The target is large ribosomal subunit protein uL29 from Candidatus Terrybacteria.

Target sequence: MNTGLIMDIGDIRGKGDKELLSDLHDQREALRSARFELAAGRKKNIRAIREIRQTIAKMLTVLAERHRSA

Starting nanobody binder, numbered sequentially along the chain: QVQLQESGGGLVQAGGSLRLSCAKSGRTSLINAMGWFRQAPGKEREFVAAIKLNGGSTNYADSVKGRFTILRDKGMNTAYLQMNSLEPEDTAVYYCAASVLNSLRADSFVFWGQGTQVTVSS

Predicted complex (target, then binder):
Amino acid sequence: MNTGLIMDIGDIRGKGDKELLSDLHDQREALRSARFELAAGRKKNIRAIREIRQTIAKMLTVLAERHRSA
Amino acid sequence: QVQLQESGGGLVQAGGSLRLSCAKSGRTSLINAMGWFRQAPGKEREFVAAIKLNGGSTNYADSVKGRFTILRDKGMNTAYLQMNSLEPEDTAVYYCAASVLNSLRADSFVFWGQGTQVTVSS
């Protein structure tokens, strides 16, 4: 039962390519929103930005693995 | 894109109750937590309550514990804030927020609604 803050790579590997690309888009939107809030000074969310970036990096890793292995 | 829409704000007498609703729409499959924040004039936006959409874990600010209850519907598209025993110091614009992280920390929320006014008269 991994309930950590950042999506586990095992969960990411369980997603199909279409779902993963859609999820990547959504994570990038969340990152953009978090950066906008930080720039506006309304919220101190540097940790959340880092955590979302880590999720994105894991998704990109899995996608890259699939393109090489397919 | 994620859209959050608050409703249910208004004017209420001290000691009264009010229920706020927040519906999420758009591309919401990665929203893991929803929450409520509030901002009174001249003050910073402060955390009120949050709930994980899976499992239903909750977190509350000390100032509202025992008086406010955060709930979610079974479809996980709507969060509610039941506010009981309202006091004039609860007067604020209340914002719905959402997170893609599996966290109830105030700094984890990255999507925001436009806000709904709650005014508690004495």

All structures and binding changes here are computed, not measured, and reflect how favorably a structure prediction model rates each variant's interface.

Trial 1 introduces R27G+I31M in CDR1 and is predicted to boost binding. The binder's Arg27 had formed a salt bridge with target Asp26, hydrogen-bonded to Ser22 and rested against His25. Gly27 only grazes target Asp26, as does Met31, which replaces an isoleucine with no stable contact. Binder Thr28, however, now hydrogen-bonds to target Asp26, including through its backbone. The loop may settle differently against the helix, though neither substitution can be credited alone. The pair becomes part of the working design.

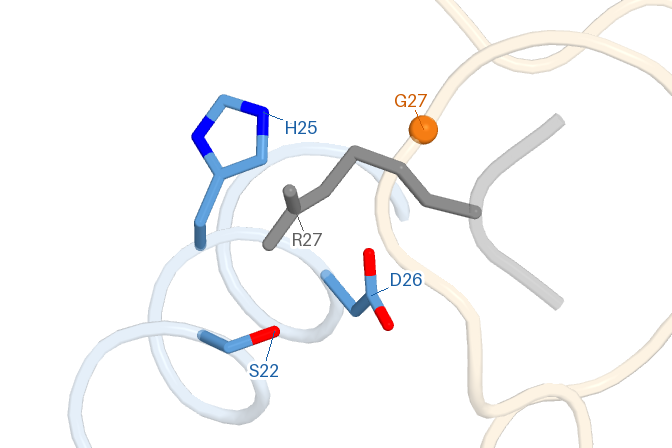
R27G beside target Ser22, His25 and Asp26, with the old side chain in gray, the new one in orange and target residues in blue. Here and below, any dashes link polar atoms that lie close in one sampled model; only those that persist from model to model count as bonds in the text.

In trial 2, D107N in CDR3 is predicted to diminish binding. Binder Asp107 had lain loosely near target Lys44, Asn45, Arg47 and Ala48, whereas Asn107 contacts Lys44 and hydrogen-bonds to its backbone. In this pose, a negative charge near the basic side chains may be worth more than the added bond. Asp107 stays.

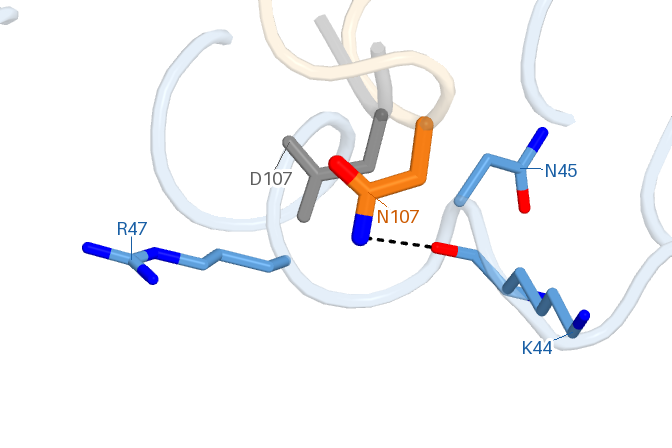
D107N with target Lys44, Asn45 and Arg47.

Trial 3 tests G27H+D107N, and predicted binding diminishes sharply. Both original binder residues had made only glancing contacts, and the variant cannot be placed reliably on the target, so there are no new contacts to interpret. The loss exceeds that of D107N alone, suggesting that His27 adds a cost in this sequence context. Neither substitution is kept.

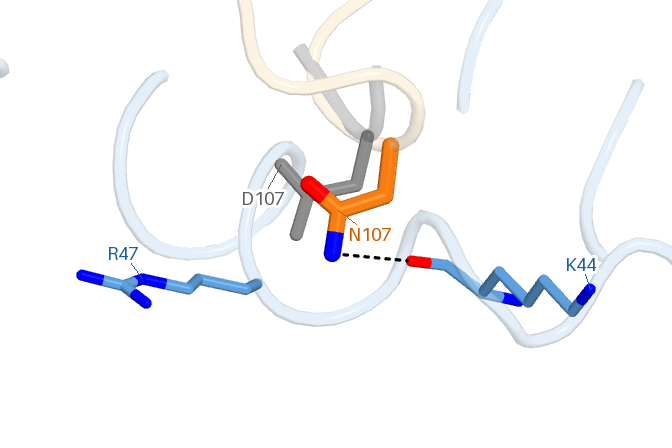
D107N near target Lys44 and Arg47.

The CDR3 pair N102H+V110F, in trial 4, is predicted to diminish binding. Binder Asn102 had only brushed target Gly4 and Leu5, while His102 lies along Leu5, Ile6 and Met7 and forms a backbone hydrogen bond with Leu5. Binder Val110 had touched target Ala30 and Ala34; Phe110 leaves Ala30 and reaches Ser33, Ala34, Glu37, Asn45, Ala48 and Ile52. Meanwhile, binder Val100 loses target Ile52 and binder Trp112 loses target Glu37. The larger side chains may displace their neighbors in this pose, but their separate effects are unresolved. The working design is unchanged.

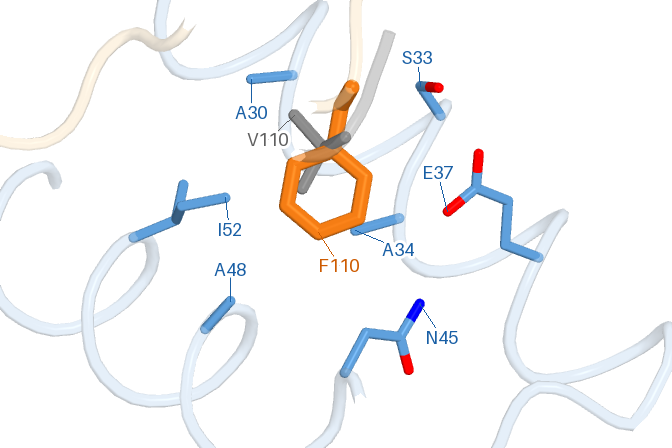
V110F among target Ala30, Ser33, Ala34, Glu37, Asn45, Ala48 and Ile52.

Trial 5 combines G27H+L30G+N32L+N102H, for a predicted boost in binding. The pose shifts, and light contacts become closer ones. In CDR1, His27 meets target Ser22 and hydrogen-bonds to Asp26, the Gly30 backbone bonds to target Asp23 and Asp26, and Leu32 just reaches target Met7. In CDR3, His102 rests on target Leu5 and Ile6. Binder Thr28 gives up its bonds, while binder Ser29 gains one to target Asp23. Removing the side chain at position 30 plausibly lets the backbone approach the acidic helix, although no substitution is isolated. All four are carried forward.

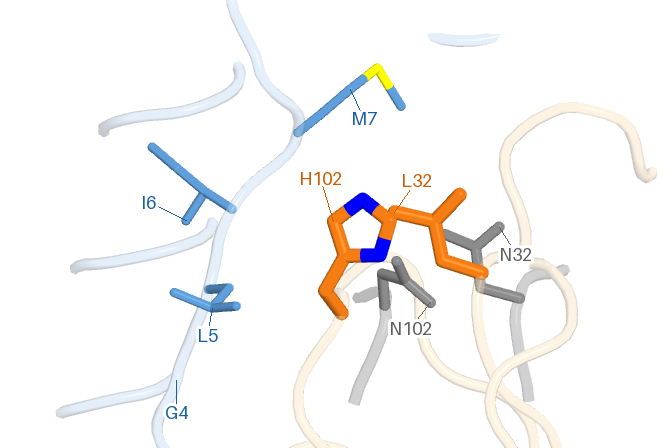
N102H and N32L beside target Gly4, Leu5, Ile6 and Met7.

With K52S in CDR2, trial 6 is predicted to boost binding. Neither the lysine nor the serine holds a lasting contact with the target, so direct contacts do not explain the result. Elsewhere, binder Leu101 gains target Ile6 and binder Ser103 forms a backbone hydrogen bond with target Leu5, while binder Phe109 loses its bond to target Lys43. The shorter, uncharged residue may help CDR3 settle against the target's N-terminal segment. Ser52 joins the working design.

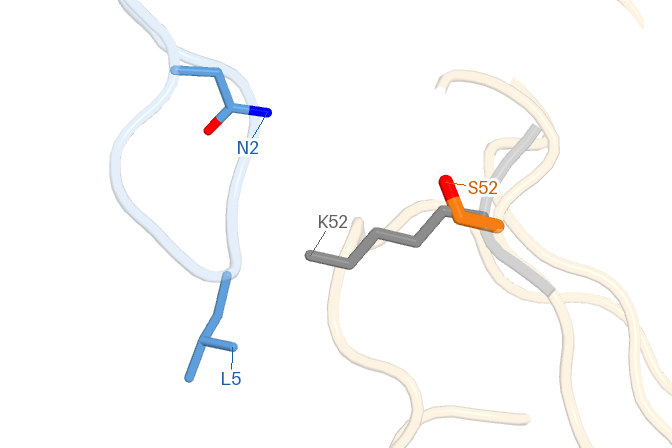
K52S with target Asn2 and Leu5.

Trial 7 applies D107N to this new background and leaves predicted binding essentially unchanged. The contact at binder position 107 moves from target Lys44 to Asn45. Binder Phe109 regains its backbone bond to target Lys43, but binder His27 loses its bonds to target Ser22 and Asp26. These changes may offset each other, and the charge at 107 appears less important than in the earlier pose. Asp107 is retained.

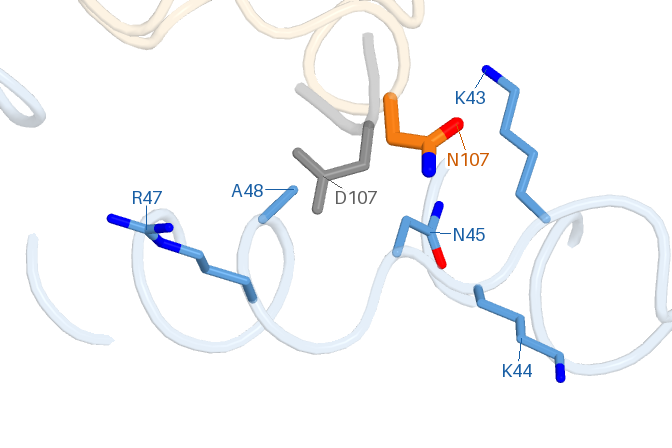
D107N near target Lys43, Lys44, Asn45, Arg47 and Ala48.

In trial 8, V110F alone is predicted to boost binding. Binder Val110 had covered target Ala30 and Ala34, with a backbone bond to Ser33. Phe110 lacks that bond but keeps both alanines and extends across target Ser33, Glu37, Ala48 and Ile52. The small alanines probably leave room for a ring that spans two helical stretches and buries more nonpolar surface. CDR1 also adjusts, with Ser29 gaining a bond to target Glu19 as His27 and Gly30 lose contact with target Asp26. The contrast with trial 4 suggests that the ring's value depends on the surrounding sequence and pose. Phe110 is adopted.

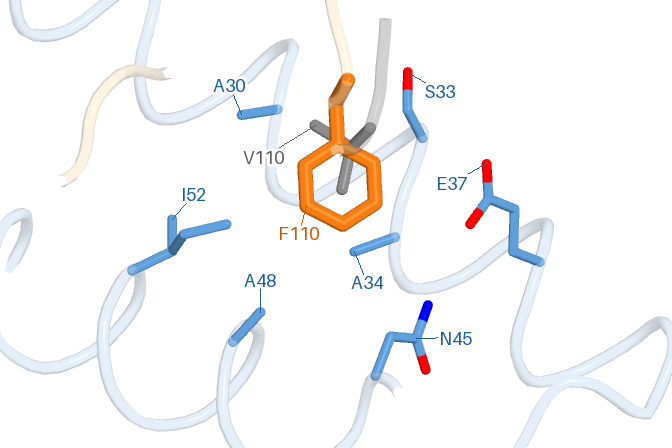
V110F with target Ala30, Ser33, Ala34, Glu37, Asn45, Ala48 and Ile52.

A large drop in binding is predicted for H27N+L32W+L101M+D107S, in trial 9. No dependable pose emerges. In the working design, binder His27 bonds to target Asp23, Leu32 touches target Met7, and Asp107 touches target Asn45. Binder Leu101 sits among target Ile6, Ala48, Glu51 and Ile52. A bulky tryptophan or a more flexible methionine could disturb these nonpolar contacts, but the cause cannot be singled out. The set is discarded.

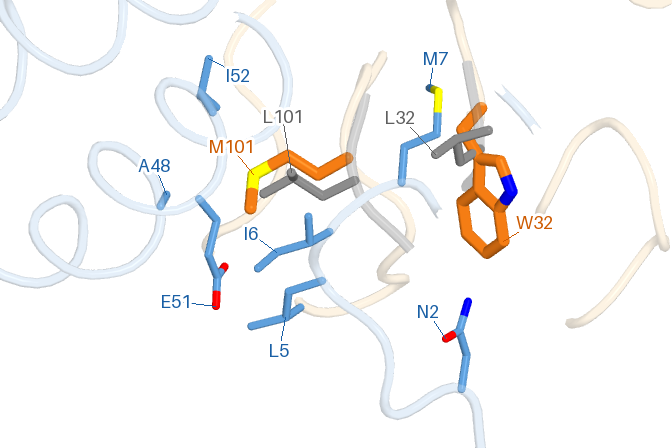
L101M and L32W with target Asn2, Leu5, Ile6, Met7, Ala48, Glu51 and Ile52.

Trial 10 restores four starting residues through H27R+G30L+H102N+F110V and is predicted to diminish binding greatly. Binder Arg27 touches target His25 in place of Ser22 and Asp23. Binder Leu30 contacts target Met7, Asp23 and Asp26, but neighboring Ser29 loses its bonds to target Glu19 and Asp23. Binder Asn102 lacks the histidine's close fit along target Gly4 to Ile6, and Val110 no longer reaches target Ala48 or Ile52. Several parts of the interface thus thin out together, and the share of each is unknown. None of the reversions is kept.

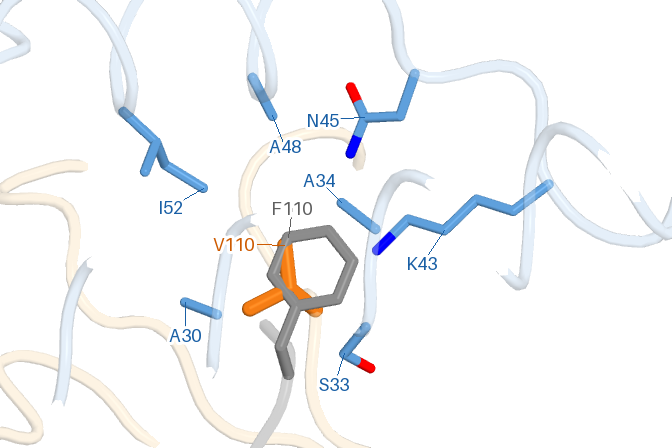
F110V with target Ala30, Ser33, Ala34, Lys43, Asn45, Ala48 and Ile52.

V100N, the CDR3 substitution in trial 11, diminishes predicted binding. Binder Val100 had rested against target Asp26 and Gln27, with a backbone bond to Gln27. Asn100 preserves that bond and adds a side-chain bond to the same residue, but loses Asp26. Binder Phe110 also loses target Ser33 and Glu37, and binder Phe111 loses target Glu29. A compact nonpolar residue may support the seating of these rings better than a polar one. Val100 remains.

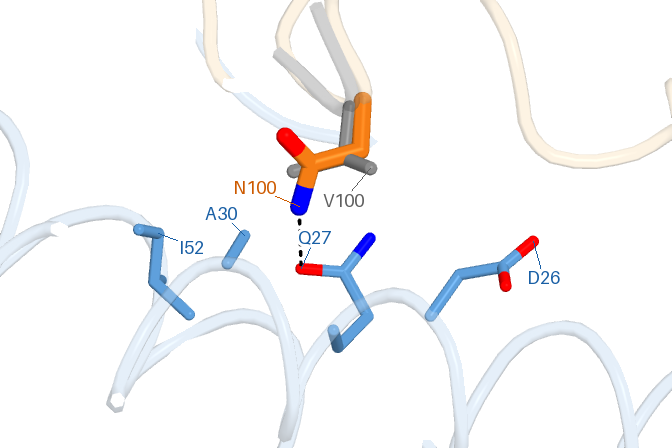
V100N with target Asp26, Gln27, Ala30 and Ile52.

Trial 12 tests D107N with Phe110 in place, and binding is predicted to stay about the same. Binder Asn107 keeps the aspartate's contact with target Asn45, adds one with Lys44 and hydrogen-bonds to the Lys44 backbone. The added bond may simply compensate for the lost charge. The working design keeps Asp107.

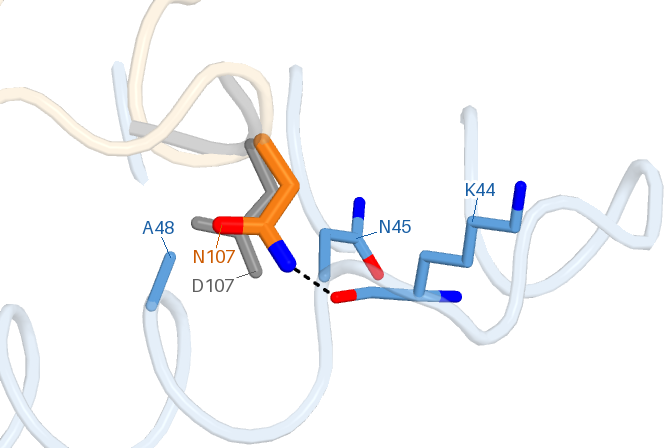
D107N beside target Lys44, Asn45 and Ala48.

In trial 13, F110I is predicted to diminish binding. Of the broad surface covered by binder Phe110, Ile110 retains only target Ala30, and binder Phe111 also loses target Asp26. Like valine, isoleucine is nonpolar but branches close to the backbone, and it apparently lacks the reach to engage target Ala48 and Ile52. The phenylalanine is retained.

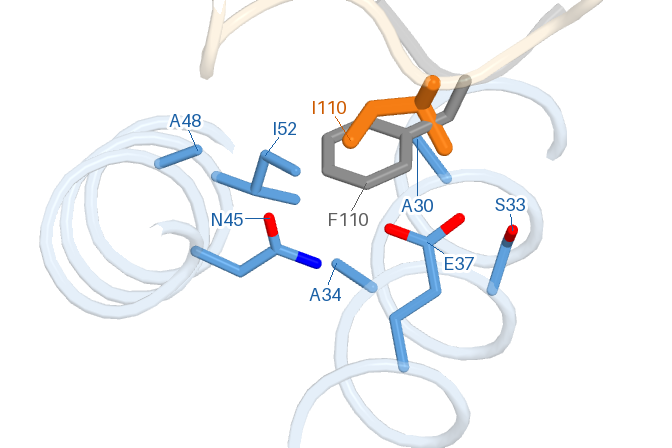
F110I among target Ala30, Ser33, Ala34, Glu37, Asn45, Ala48 and Ile52.

Trial 14 pairs L32Y+S103N, and predicted binding falls steeply. Binder Tyr32 preserves the contact with target Met7 and adds hydrogen bonds to Lys15 and Asp23. Binder Asn103 touches target Leu5 and bonds to Glu51. However, the backbone bonds from binder positions 102 and 103 to target Leu5 disappear, and binder Leu101 and His102 both lose target Ile6. The new side-chain bonds seem a poor exchange for close pairing with the N-terminal segment, though either substitution could be responsible. Both are dropped.

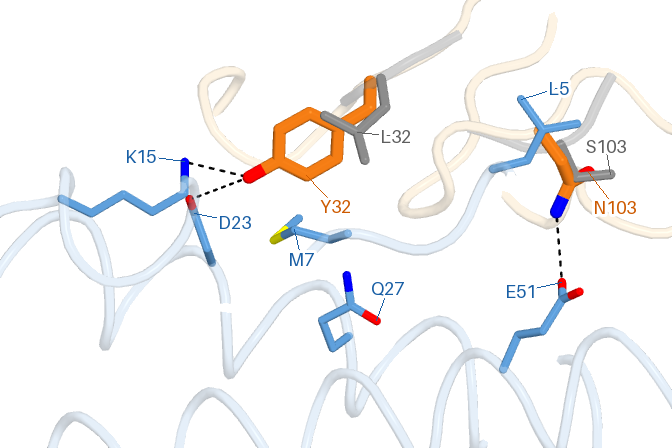
L32Y and S103N with target Leu5, Met7, Lys15, Asp23, Gln27 and Glu51.

S108A, in trial 15, has no appreciable effect on predicted binding. Both serine and alanine at this CDR3 position only skim target Ala48, suggesting that the hydroxyl contributes little. Ser108 stays in the working design.

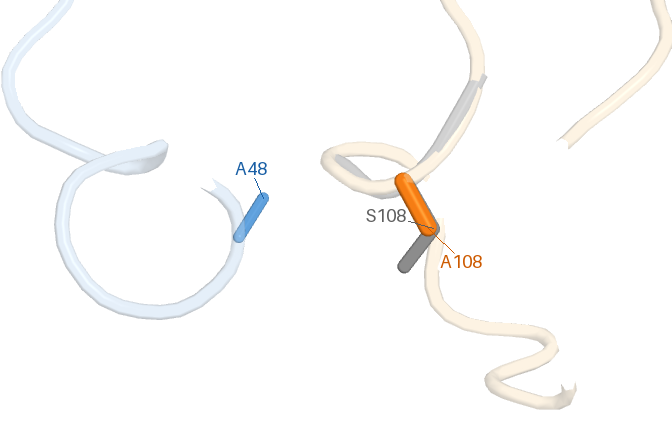
S108A near target Ala48.

Trial 16 introduces S29N+L32F+R105Y+F111Y, which is predicted to diminish binding severely. The variant has no trustworthy placement on the target. The substitutions alter binder residues spread across the interface: Ser29 bonds to target Glu19 and Asp23, Leu32 touches target Met7, Arg105 forms a salt bridge with target Glu51, and Phe111 lies over target Asp26, Glu29 and Ala30. Added bulk or the loss of the salt bridge could each contribute. None is carried forward.

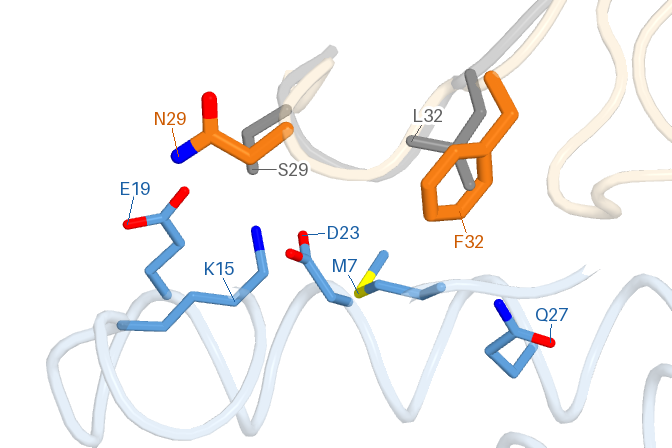
S29N and L32F, overlaid on the working design's pose, with target Met7, Lys15, Glu19, Asp23 and Gln27.

In trial 17, R105I in CDR3 brings a large predicted loss of binding. Binder Arg105 had paired with target Glu51 and lain against Arg47, despite their like charges, whereas Ile105 makes no persistent contact. Binder Val100 and Ser103 also lose their backbone bonds to target Gln27 and Leu5, respectively, and binder Leu101 loses target Ile6. The long, charged side chain therefore appears to anchor the surrounding loop. Arg105 is kept.

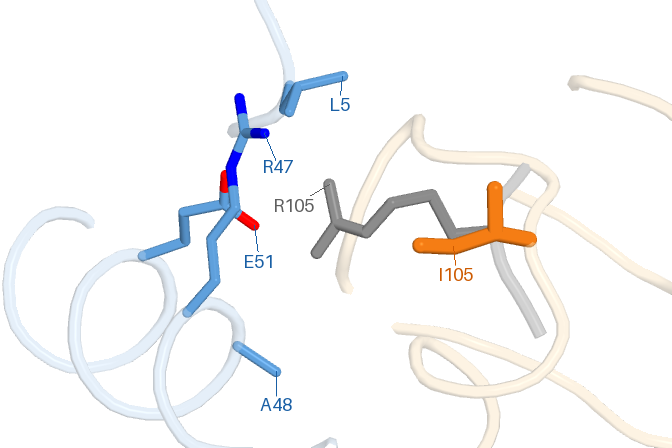
R105I with target Leu5, Arg47, Ala48 and Glu51.

The best design overall is the one from trial 8, which carries R27H+L30G+I31M+N32L+K52S+N102H+V110F relative to the start. Its interface is modelled with confidence, and it is predicted to bind far better than the starting nanobody.

Final sequence: QVQLQESGGGLVQAGGSLRLSCAKSGHTSGMLAMGWFRQAPGKEREFVAAISLNGGSTNYADSVKGRFTILRDKGMNTAYLQMNSLEPEDTAVYYCAASVLHSLRADSFFFWGQGTQVTVSS

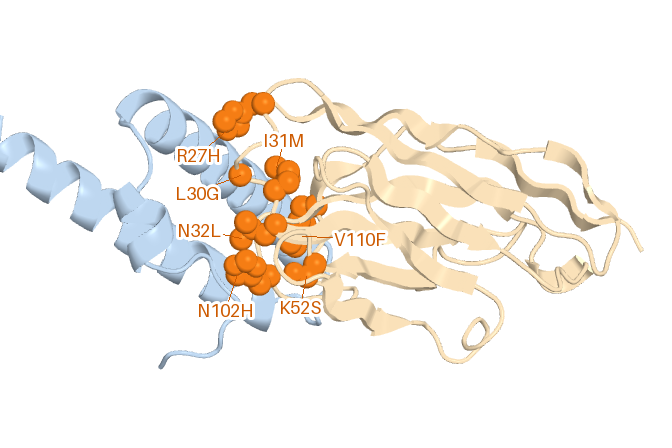
The whole final complex, with the target in pale blue, the binder in pale orange and side chains that differ from the start as orange spheres.

Against this target, the predictions favor an interface carried mainly by CDR3. In the final pose, binder position 110 suits a phenylalanine that spans from target Ala30 and Ala34 to Ala48 and Ile52, and position 105 suits an arginine that reaches target Glu51. A compact nonpolar valine is preferred at binder position 100. Binder Leu101, His102 and Ser103 follow the target's N-terminal segment, combining contact with Ile6 and backbone bonds to Leu5, while binder Phe111 covers the helix around target Ala30. In CDR1, the favored combination presents hydrogen-bond donors from His27, Ser29 and the Gly30 backbone to target Glu19 and Asp23, with binder Leu32 against target Met7, although these residues are not tested singly. Serine is favored over lysine at binder position 52, apparently indirectly.

The predictions disfavor isoleucine at binder position 105, valine or isoleucine at 110 in this pose, and asparagine at 100. Every variant with an aromatic residue at binder position 32 fares much worse, though always alongside other substitutions. Binder positions 107 and 108 tolerate the conservative changes tried in the final background. Extra side-chain hydrogen bonds bring no predicted gain where they come at the expense of backbone pairing or nonpolar contact.